# Mutating an antibody Fv against the small subunit of exodeoxyribonuclease 7

An arginine stands midway along a helical stretch of the Advenella exodeoxyribonuclease 7 small subunit, with another arginine about a turn before it and two aspartates beyond. This patch of mixed charge was the site for an antibody Fv. All structures and binding outcomes here are computational estimates, and none was measured.

Target: MTENAKTDTVALPDQFEAALGELESIVTQMEDNSMSLEASIAAYERGVRLARVCQDKLDTAEQQISVLRNNMLVPLGETGSSES

Starting Fv: VH: QVQLVESGGGVVRPGRSLRLSCAASGFTFSDYGFNWVRQAPGKGLEWVAYISSDGSKKYYRDSVKGRFTISRDDSKNTLYLQMNSLRTEDTAVYYCARNGEGLFFLFAGNEEIKVWGLGTTVTVSS VL: DIVMTQSPLSLSVTPGEPASISCRSSQSDDESFLLIDLDWYLQKPGHSPQLLIYLESVRSSGVPDRFSGSGSGTEYTLKISRVEAEDVGVYYCMQDNGFTYTFGQGTKLEIK

Co-folded model of the target and the binder:
Amino acid sequence: MTENAKTDTVALPDQFEAALGELESIVTQMEDNSMSLEASIAAYERGVRLARVCQDKLDTAEQQISVLRNNMLVPLGETGSSES
Amino acid sequence: QVQLVESGGGVVRPGRSLRLSCAASGFTFSDYGFNWVRQAPGKGLEWVAYISSDGSKKYYRDSVKGRFTISRDDSKNTLYLQMNSLRTEDTAVYYCARNGEGLFFLFAGNEEIKVWGLGTTVTVSS
Amino acid sequence: DIVMTQSPLSLSVTPGEPASISCRSSQSDDESFLLIDLDWYLQKPGHSPQLLIYLESVRSSGVPDRFSGSGSGTEYTLKISRVEAEDVGVYYCMQDNGFTYTFGQGTKLEIK
Repeated sequence: MTENAKTDTVALPDQFEAALGELESIVTQMEDNSMSLEASIAAYERGVRLARVCQDKLDTAEQQISVLRNNMLVPLGETGSSES
Repeated sequence: QVQLVESGGGVVRPGRSLRLSCAASGFTFSDYGFNWVRQAPGKGLEWVAYISSDGSKKYYRDSVKGRFTISRDDSKNTLYLQMNSLRTEDTAVYYCARNGEGLFFLFAGNEEIKVWGLGTTVTVSS
Repeated sequence: DIVMTQSPLSLSVTPGEPASISCRSSQSDDESFLLIDLDWYLQKPGHSPQLLIYLESVRSSGVPDRFSGSGSGTEYTLKISRVEAEDVGVYYCMQDNGFTYTFGQGTKLEIK
């Protein structure tokens, strides 16, 4: 007995560009032709999970940019080196 | 630096109350949901309570429902856990924990627990 | 009443060798309608827990690629391809059903 939310459990991409690409493909599929109700629910659920991956990777990149900016704006020897 | 610091733990007798606080810094507090997670001495992790970023959703493990209240004060960047009617089985280290940044609302509300504090110890004993 | 069962509860691994930890979820009819996610955490000795894997297989920021997660339905696995000394600690799976979180009982990993 298969549940629509879990039947195709291909591992989510671990990289931003792959996750975003798959998310865009899912959105295109959902906009294109009518899918079965079960296929649409599965596509939506995977899309939500892909969006979570994309958001996480973006947040990480914003954090890294903020660290770089602070280091570039502070003269050498005055910062406590933000390693956390 | 992203930081969560708990306080308010202590030794109390059964039936008494404690209020835990979690001071947050290094990020925009209002963007995130939070959790309390506890760990009894020598035992595993146990989720206690959750509060959403806008405070509109609060969920509790069954064993604390009606006794514990999670709350947040965004003006003070502080999360709270009010613990009433304490029992010896509530003895634990209590961790404050932040979820990952929430998405724009989508159908699923699942969020991982990403950032953890250092914990504060609550001991309930006669 | 969700129960997350981890196996083994303890393991001792020679550095450089692989390790595998499994996590099995008890299911009920109510839980089959929810979006269920499985995450993995590591608590190193004397430290707070840290997120390793979320959404069954996605590594959190800063987690080395020797860690991988897999699984679906009620059975999930965390693998470490080559265990290092820094990997010592207690590993927990956690099921997130959108309302509550349930941790497994933990798997202690030690270096032989």

Binder residues are labelled HC (heavy chain) or LC (light chain) and numbered sequentially along each chain. In the starting model, target Arg52 formed salt bridges with HC Glu112 and LC Asp37, while target Asp56 met HC Lys114 and LC Tyr54. Each mutant was made from, and compared with, the best design so far.

## HC Leu106Ile, HC Phe107Val and LC Leu35Tyr

These mutations were predicted to be tolerated, without improvement. In CDR-H3, HC Ile106 settled against target Val48, while the smaller HC Val107 largely withdrew from target Tyr44. LC Tyr35 in CDR-L1 reached that tyrosine, whereas leucine had rested on target Glu45. Gains and losses may have cancelled, and the starting design was kept.

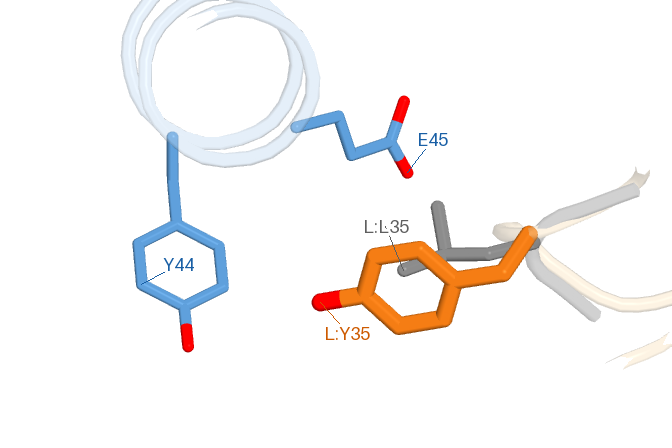
LC Leu35Tyr is shown with the old side chain gray, the new one orange, and target Tyr44 and Glu45 blue. The close-ups each come from a single predicted structure, whose polar contacts are dashed; some don't hold up in repeat predictions, and the text doesn't count them.

## HC Lys114Glu, LC Ile36Glu and LC Val58His

Predicted affinity decreased, and the mutant was set aside. It could not be placed reliably on the target. Previously, HC Lys114 had paired with target Asp56, the LC Ile36 backbone had hydrogen-bonded to target Lys6 and Arg49, and LC Val58 had covered target Leu12 and Val53. Reversing the lysine's charge plausibly introduced repulsion, and histidine may have suited the nonpolar patch poorly.

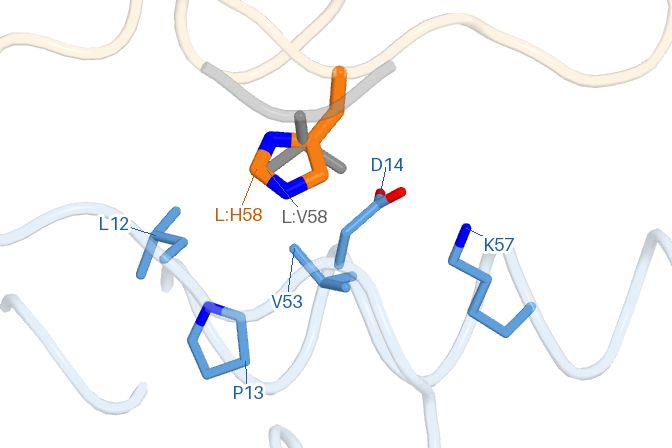
LC Val58His appears with target Leu12, Pro13, Asp14, Val53 and Lys57.

## HC Glu101Leu, HC Leu103Pro and HC Glu111Thr

These CDR-H3 mutations were expected to enhance affinity and were carried forward. HC Glu101 had lain close to target Asp59; leucine kept that packing and added target Gln55, probably relieving repulsion between the acids. HC Pro103 retained target Ala51 and Arg52 but released Gln55, and HC Thr111 fitted more closely against Arg52. New hydrogen bonds joined HC Tyr32 to target Asp59 and HC Lys114 to target Thr60. No single mutation could be credited.

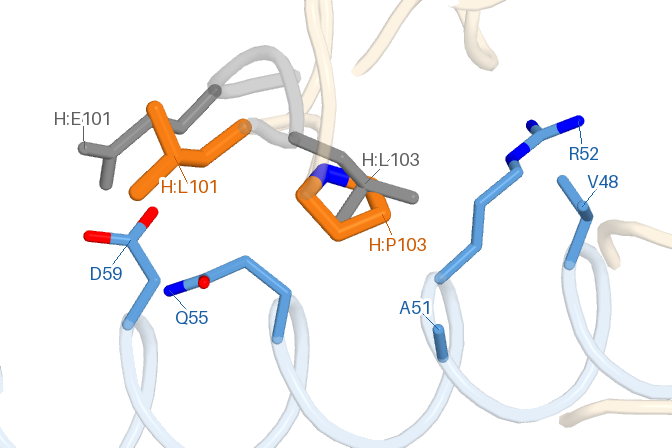
HC Glu101Leu and Leu103Pro are drawn with target Val48, Ala51, Arg52, Gln55 and Asp59.

## HC Gly100Ala and HC Ala108Gly

The modelled interaction got stronger, and both mutations were kept. Neither CDR-H3 position had made lasting contact, and afterwards HC Ala100 only grazed target Asp56. Nearby, HC Phe105 came to rest on target Ala51. Because glycine allows unusual backbone angles, relocating it may have reshaped the loop.

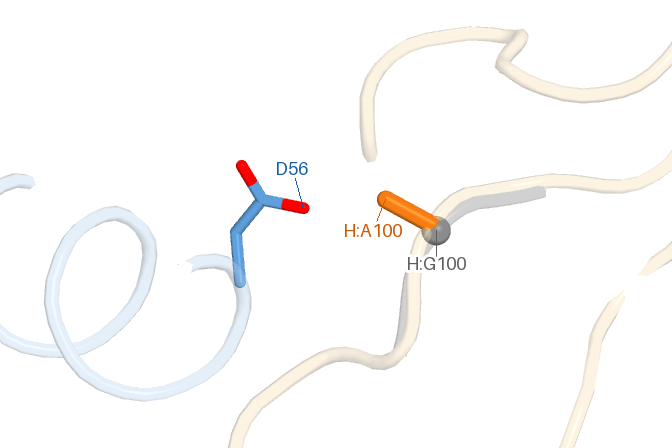
HC Gly100Ala is shown beside target Asp56.

## HC Glu112Asp, LC Asp29Leu and LC Ile36Ser

This mutant was expected to be a weaker binder and was dropped. The shorter HC Asp112 kept the salt bridge to target Arg52 while avoiding target Asp56. In CDR-L1, LC Leu29 and Ser36 made only marginal contacts, where the original residues had also offered little. The contacts did not explain the decline.

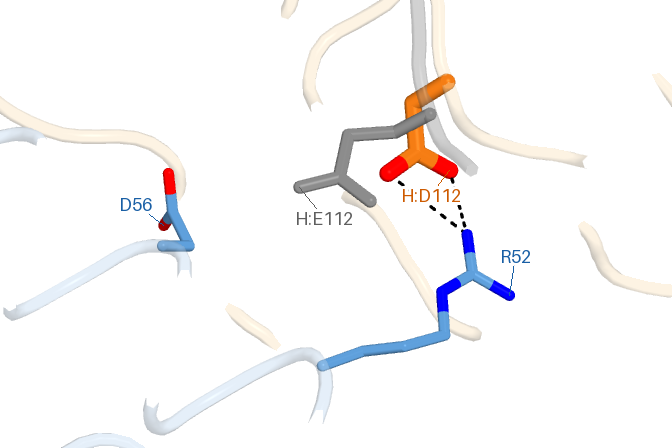
HC Glu112Asp appears with target Arg52 and Asp56.

## HC Phe105Met, LC Leu35Ile and LC Ser61Asp

The combination was predicted to be damaging and was not kept. HC Met105 lost the ring's contact with target Ala51, while LC Ile35 still lay against target Glu45. LC Asp61 in CDR-L2 gained a hydrogen bond to target Thr60 but brought negative charge near target Asp56. Repulsion and lost packing may have outweighed the new bond.

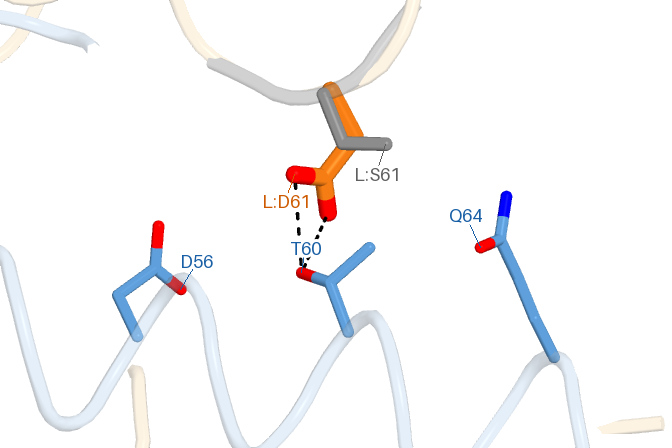
LC Ser61Asp is drawn with target Asp56, Thr60 and Gln64.

## HC Tyr32His, HC Gly102Leu and LC Tyr54Asn

Predicted affinity decreased sharply, and the mutations were discarded. HC Tyr32 in CDR-H1 and framework LC Tyr54 had hydrogen-bonded to target Asp59 and Asp56, respectively. Their replacements, perhaps too short, held no contact, and HC Leu102 lost glycine's faint touch on target Gln55. The Fv shifted, also separating HC Lys114 from target Thr60 and LC Leu55 from target Arg52.

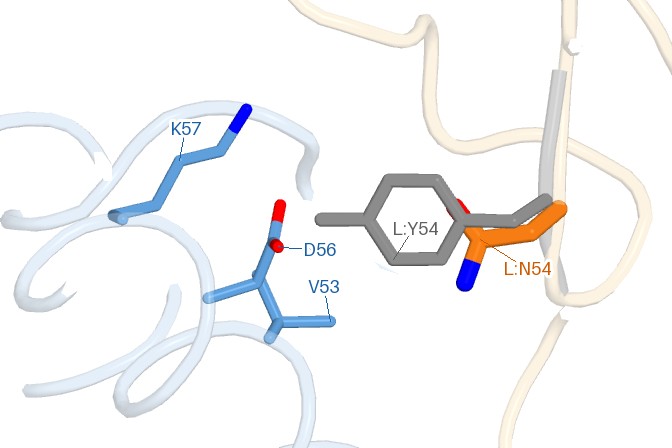
LC Tyr54Asn is shown with target Val53, Asp56 and Lys57.

## LC Leu55Gln and LC Glu56Asp

This CDR-L2 pair was expected to reduce affinity greatly and was rejected. No dependable arrangement of the complex emerged. LC Leu55 had nestled among target Leu12, Arg49 and Arg52, and LC Glu56 had formed a salt bridge with that same Arg49. Glutamine may have been too polar for the arginines' hydrocarbon stems, and aspartate too short for the bridge.

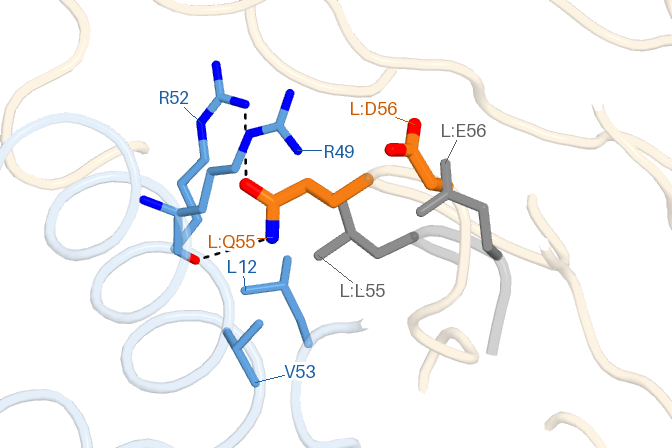
LC Leu55Gln and Glu56Asp appear with target Leu12, Arg49, Arg52 and Val53.

## HC Asp31Lys, HC Glu112Thr and LC Leu35Val

Predicted to be advantageous, this mutant became the best design so far. HC Thr112 gave up the salt bridge to target Arg52 but removed an acid beside target Asp56, possibly a worthwhile exchange. HC Lys31, like the aspartate it replaced, made no stable contact, and LC Val35 left target Glu45 to brush target Lys6. Elsewhere, HC Val2 gained packing against target Gln63, and HC Tyr32 against target Asp59. The individual contributions remained unresolved.

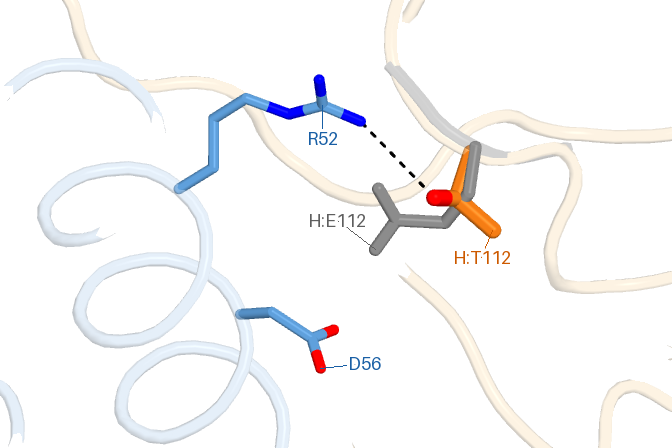
HC Glu112Thr is drawn with target Arg52 and Asp56.

## HC Arg98Lys, HC Asn110Asp and HC Thr112Tyr

The modelled interaction got much weaker, so none was retained. At the base of CDR-H3, HC Lys98 lost arginine's salt bridge to target Asp59, suggesting that charge alone was insufficient. HC Asp110 still only skimmed target Arg52, while the bulky HC Tyr112 pressed on target Asp56. The Fv moved and lost packing against target Arg52 and Gln63.

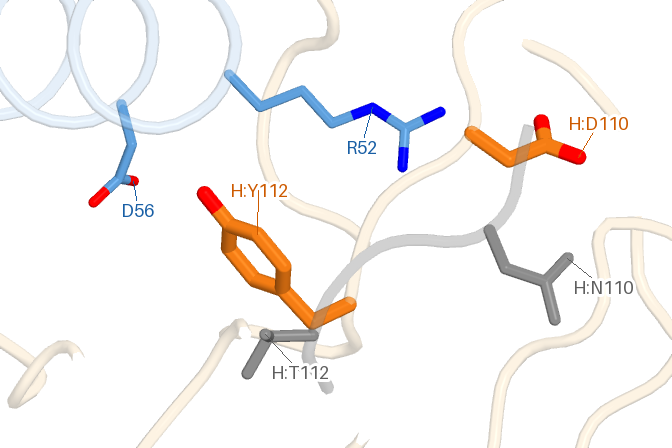
HC Thr112Tyr and Asn110Asp are shown with target Arg52 and Asp56.

## HC Thr111Phe, LC Tyr54Glu and LC Ser57Ile

This set was predicted to be severely damaging and was abandoned. Its binding geometry was uncertain, but LC Glu54 would have put an acid where tyrosine had bonded to target Asp56. LC Ile57 replaced a serine hydrogen-bonded to the target Leu12 backbone, and HC Phe111 may have crowded target Arg52, which threonine had only grazed.

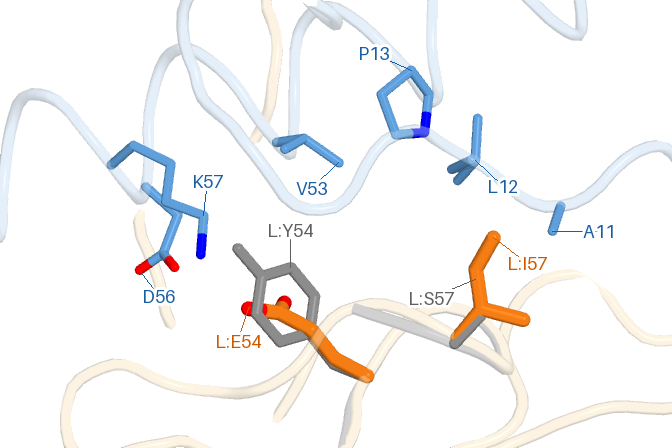
LC Tyr54Glu and Ser57Ile are overlaid on the earlier design's pose, with target Leu12, Val53 and Asp56.

## HC Phe105Met, HC Thr112Asp and LC Ser57Tyr

Predicted affinity decreased, and the mutant was passed over. Yet HC Met105 touched target Val48 as well as Ala51, and HC Asp112 restored a salt bridge to target Arg52. LC Tyr57 spread over target Val10, Ala11 and Leu12, exchanging serine's hydrogen bond for one to the target Thr9 backbone. These richer contacts left the result unexplained.

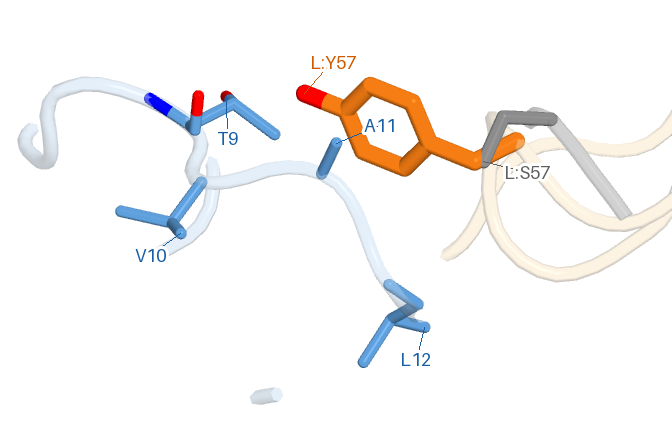
LC Ser57Tyr appears with target Thr9, Val10, Ala11 and Leu12.

## HC Gly26Gln, LC Leu55Ile and LC Asp96Gly

A far weaker binder was expected, and the mutations were dropped. Direct contacts hardly changed: HC Gln26 in CDR-H1 skimmed target Gln63, LC Ile55 kept leucine's partners, and LC Gly96 in CDR-L3 stayed off the target. However, LC Glu56 lost its bridge to target Arg49 and HC Val2 left target Gln63. These indirect losses may have outweighed a new hydrogen bond from HC Asn110 to target Arg52.

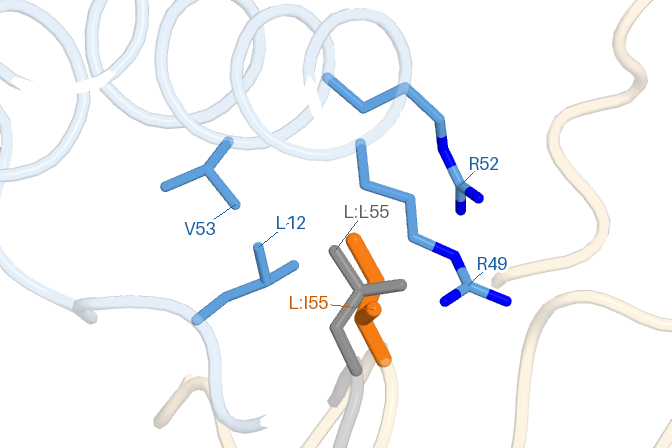
LC Leu55Ile is drawn with target Leu12, Arg49, Arg52 and Val53.

## HC Tyr32Lys, HC Phe105Met and HC Thr111Gln

These mutations were expected to reduce affinity markedly and were not adopted. HC Lys32 replaced tyrosine's hydrogen bond and packing at target Asp59 with a salt bridge, while HC Gln111 remained marginal. The Fv shifted: HC Met105 and Pro103 left target Ala51, and HC Leu101 traded target Asp59 for Arg52. The new charge pair apparently could not offset the lost packing.

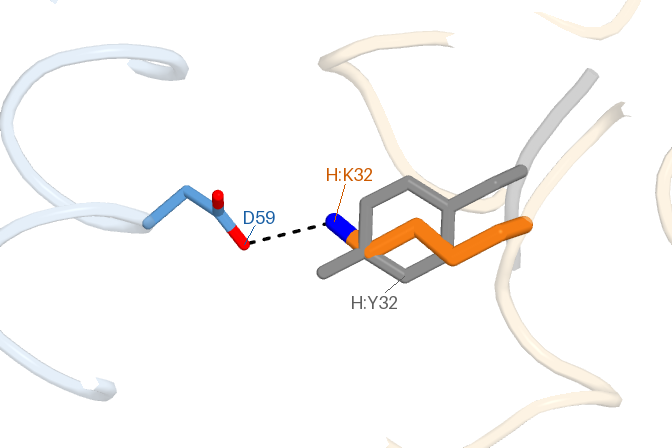
HC Tyr32Lys is shown beside target Asp59.

## HC Pro103Leu and HC Thr111Phe

The modelled interaction got weaker, and the pair was discarded. HC Leu103 kept target Ala51 but lost target Arg52, which HC Phe111 now lay against. The Fv moved, pulling HC Leu106 and LC Leu55 off that arginine and HC Phe105 off the alanine. Either lost proline rigidity or added aromatic bulk could have disturbed the fit.

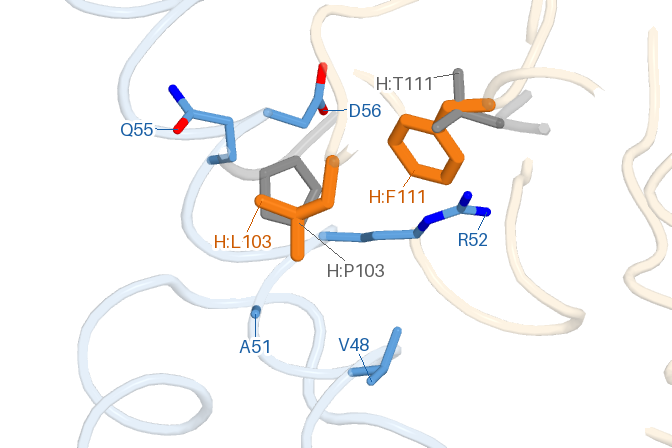
HC Pro103Leu and Thr111Phe appear with target Val48, Ala51, Arg52, Gln55 and Asp56.

## The resulting design

The best design overall carried HC Asp31Lys, Gly100Ala, Glu101Leu, Leu103Pro, Ala108Gly, Glu111Thr and Glu112Thr, together with LC Leu35Val. It was predicted to bind far better than the starting Fv, with moderate confidence in the modelled interface.

Final Fv: VH: QVQLVESGGGVVRPGRSLRLSCAASGFTFSKYGFNWVRQAPGKGLEWVAYISSDGSKKYYRDSVKGRFTISRDDSKNTLYLQMNSLRTEDTAVYYCARNALGPFFLFGGNTTIKVWGLGTTVTVSS VL: DIVMTQSPLSLSVTPGEPASISCRSSQSDDESFLVIDLDWYLQKPGHSPQLLIYLESVRSSGVPDRFSGSGSGTEYTLKISRVEAEDVGVYYCMQDNGFTYTFGQGTKLEIK

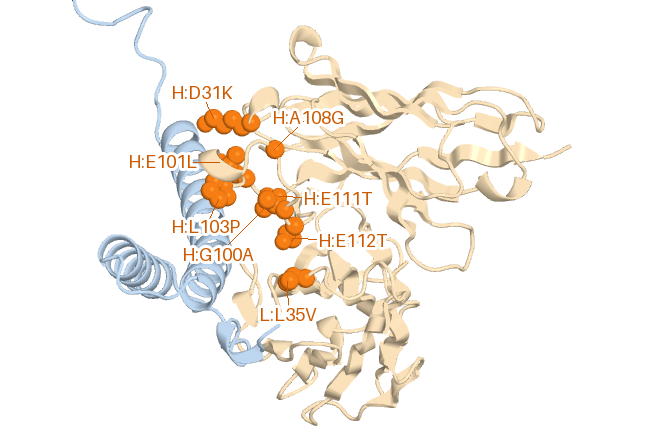
The final complex shows the target in pale blue and the binder in pale orange, with mutated side chains as orange spheres.

## What the target wants from a binder

Around target Arg49 and Arg52, the predictions favored acids at LC 37 and 56, supported by leucines at LC 55 and HC 106. Proline at HC 103 and phenylalanine at HC 105 covered neighboring target Ala51. Target Asp56 and Asp59 each took a base and a tyrosine: HC Lys114 and LC Tyr54 for the first, HC Arg98 and Tyr32 for the second. LC Ser57, Val58 and Arg59 supplied hydrogen bonding, nonpolar packing and positive charge to the target loop at Leu12 and Asp14.

Because mutations came in groups, preferences at single positions remained inferences. The predictions favored uncharged leucine at HC 101 and compact threonines at HC 111 and 112. They disfavored acids near the target's aspartates, replacement of the two tyrosines or LC Leu55, and aromatic bulk at HC 111 or 112.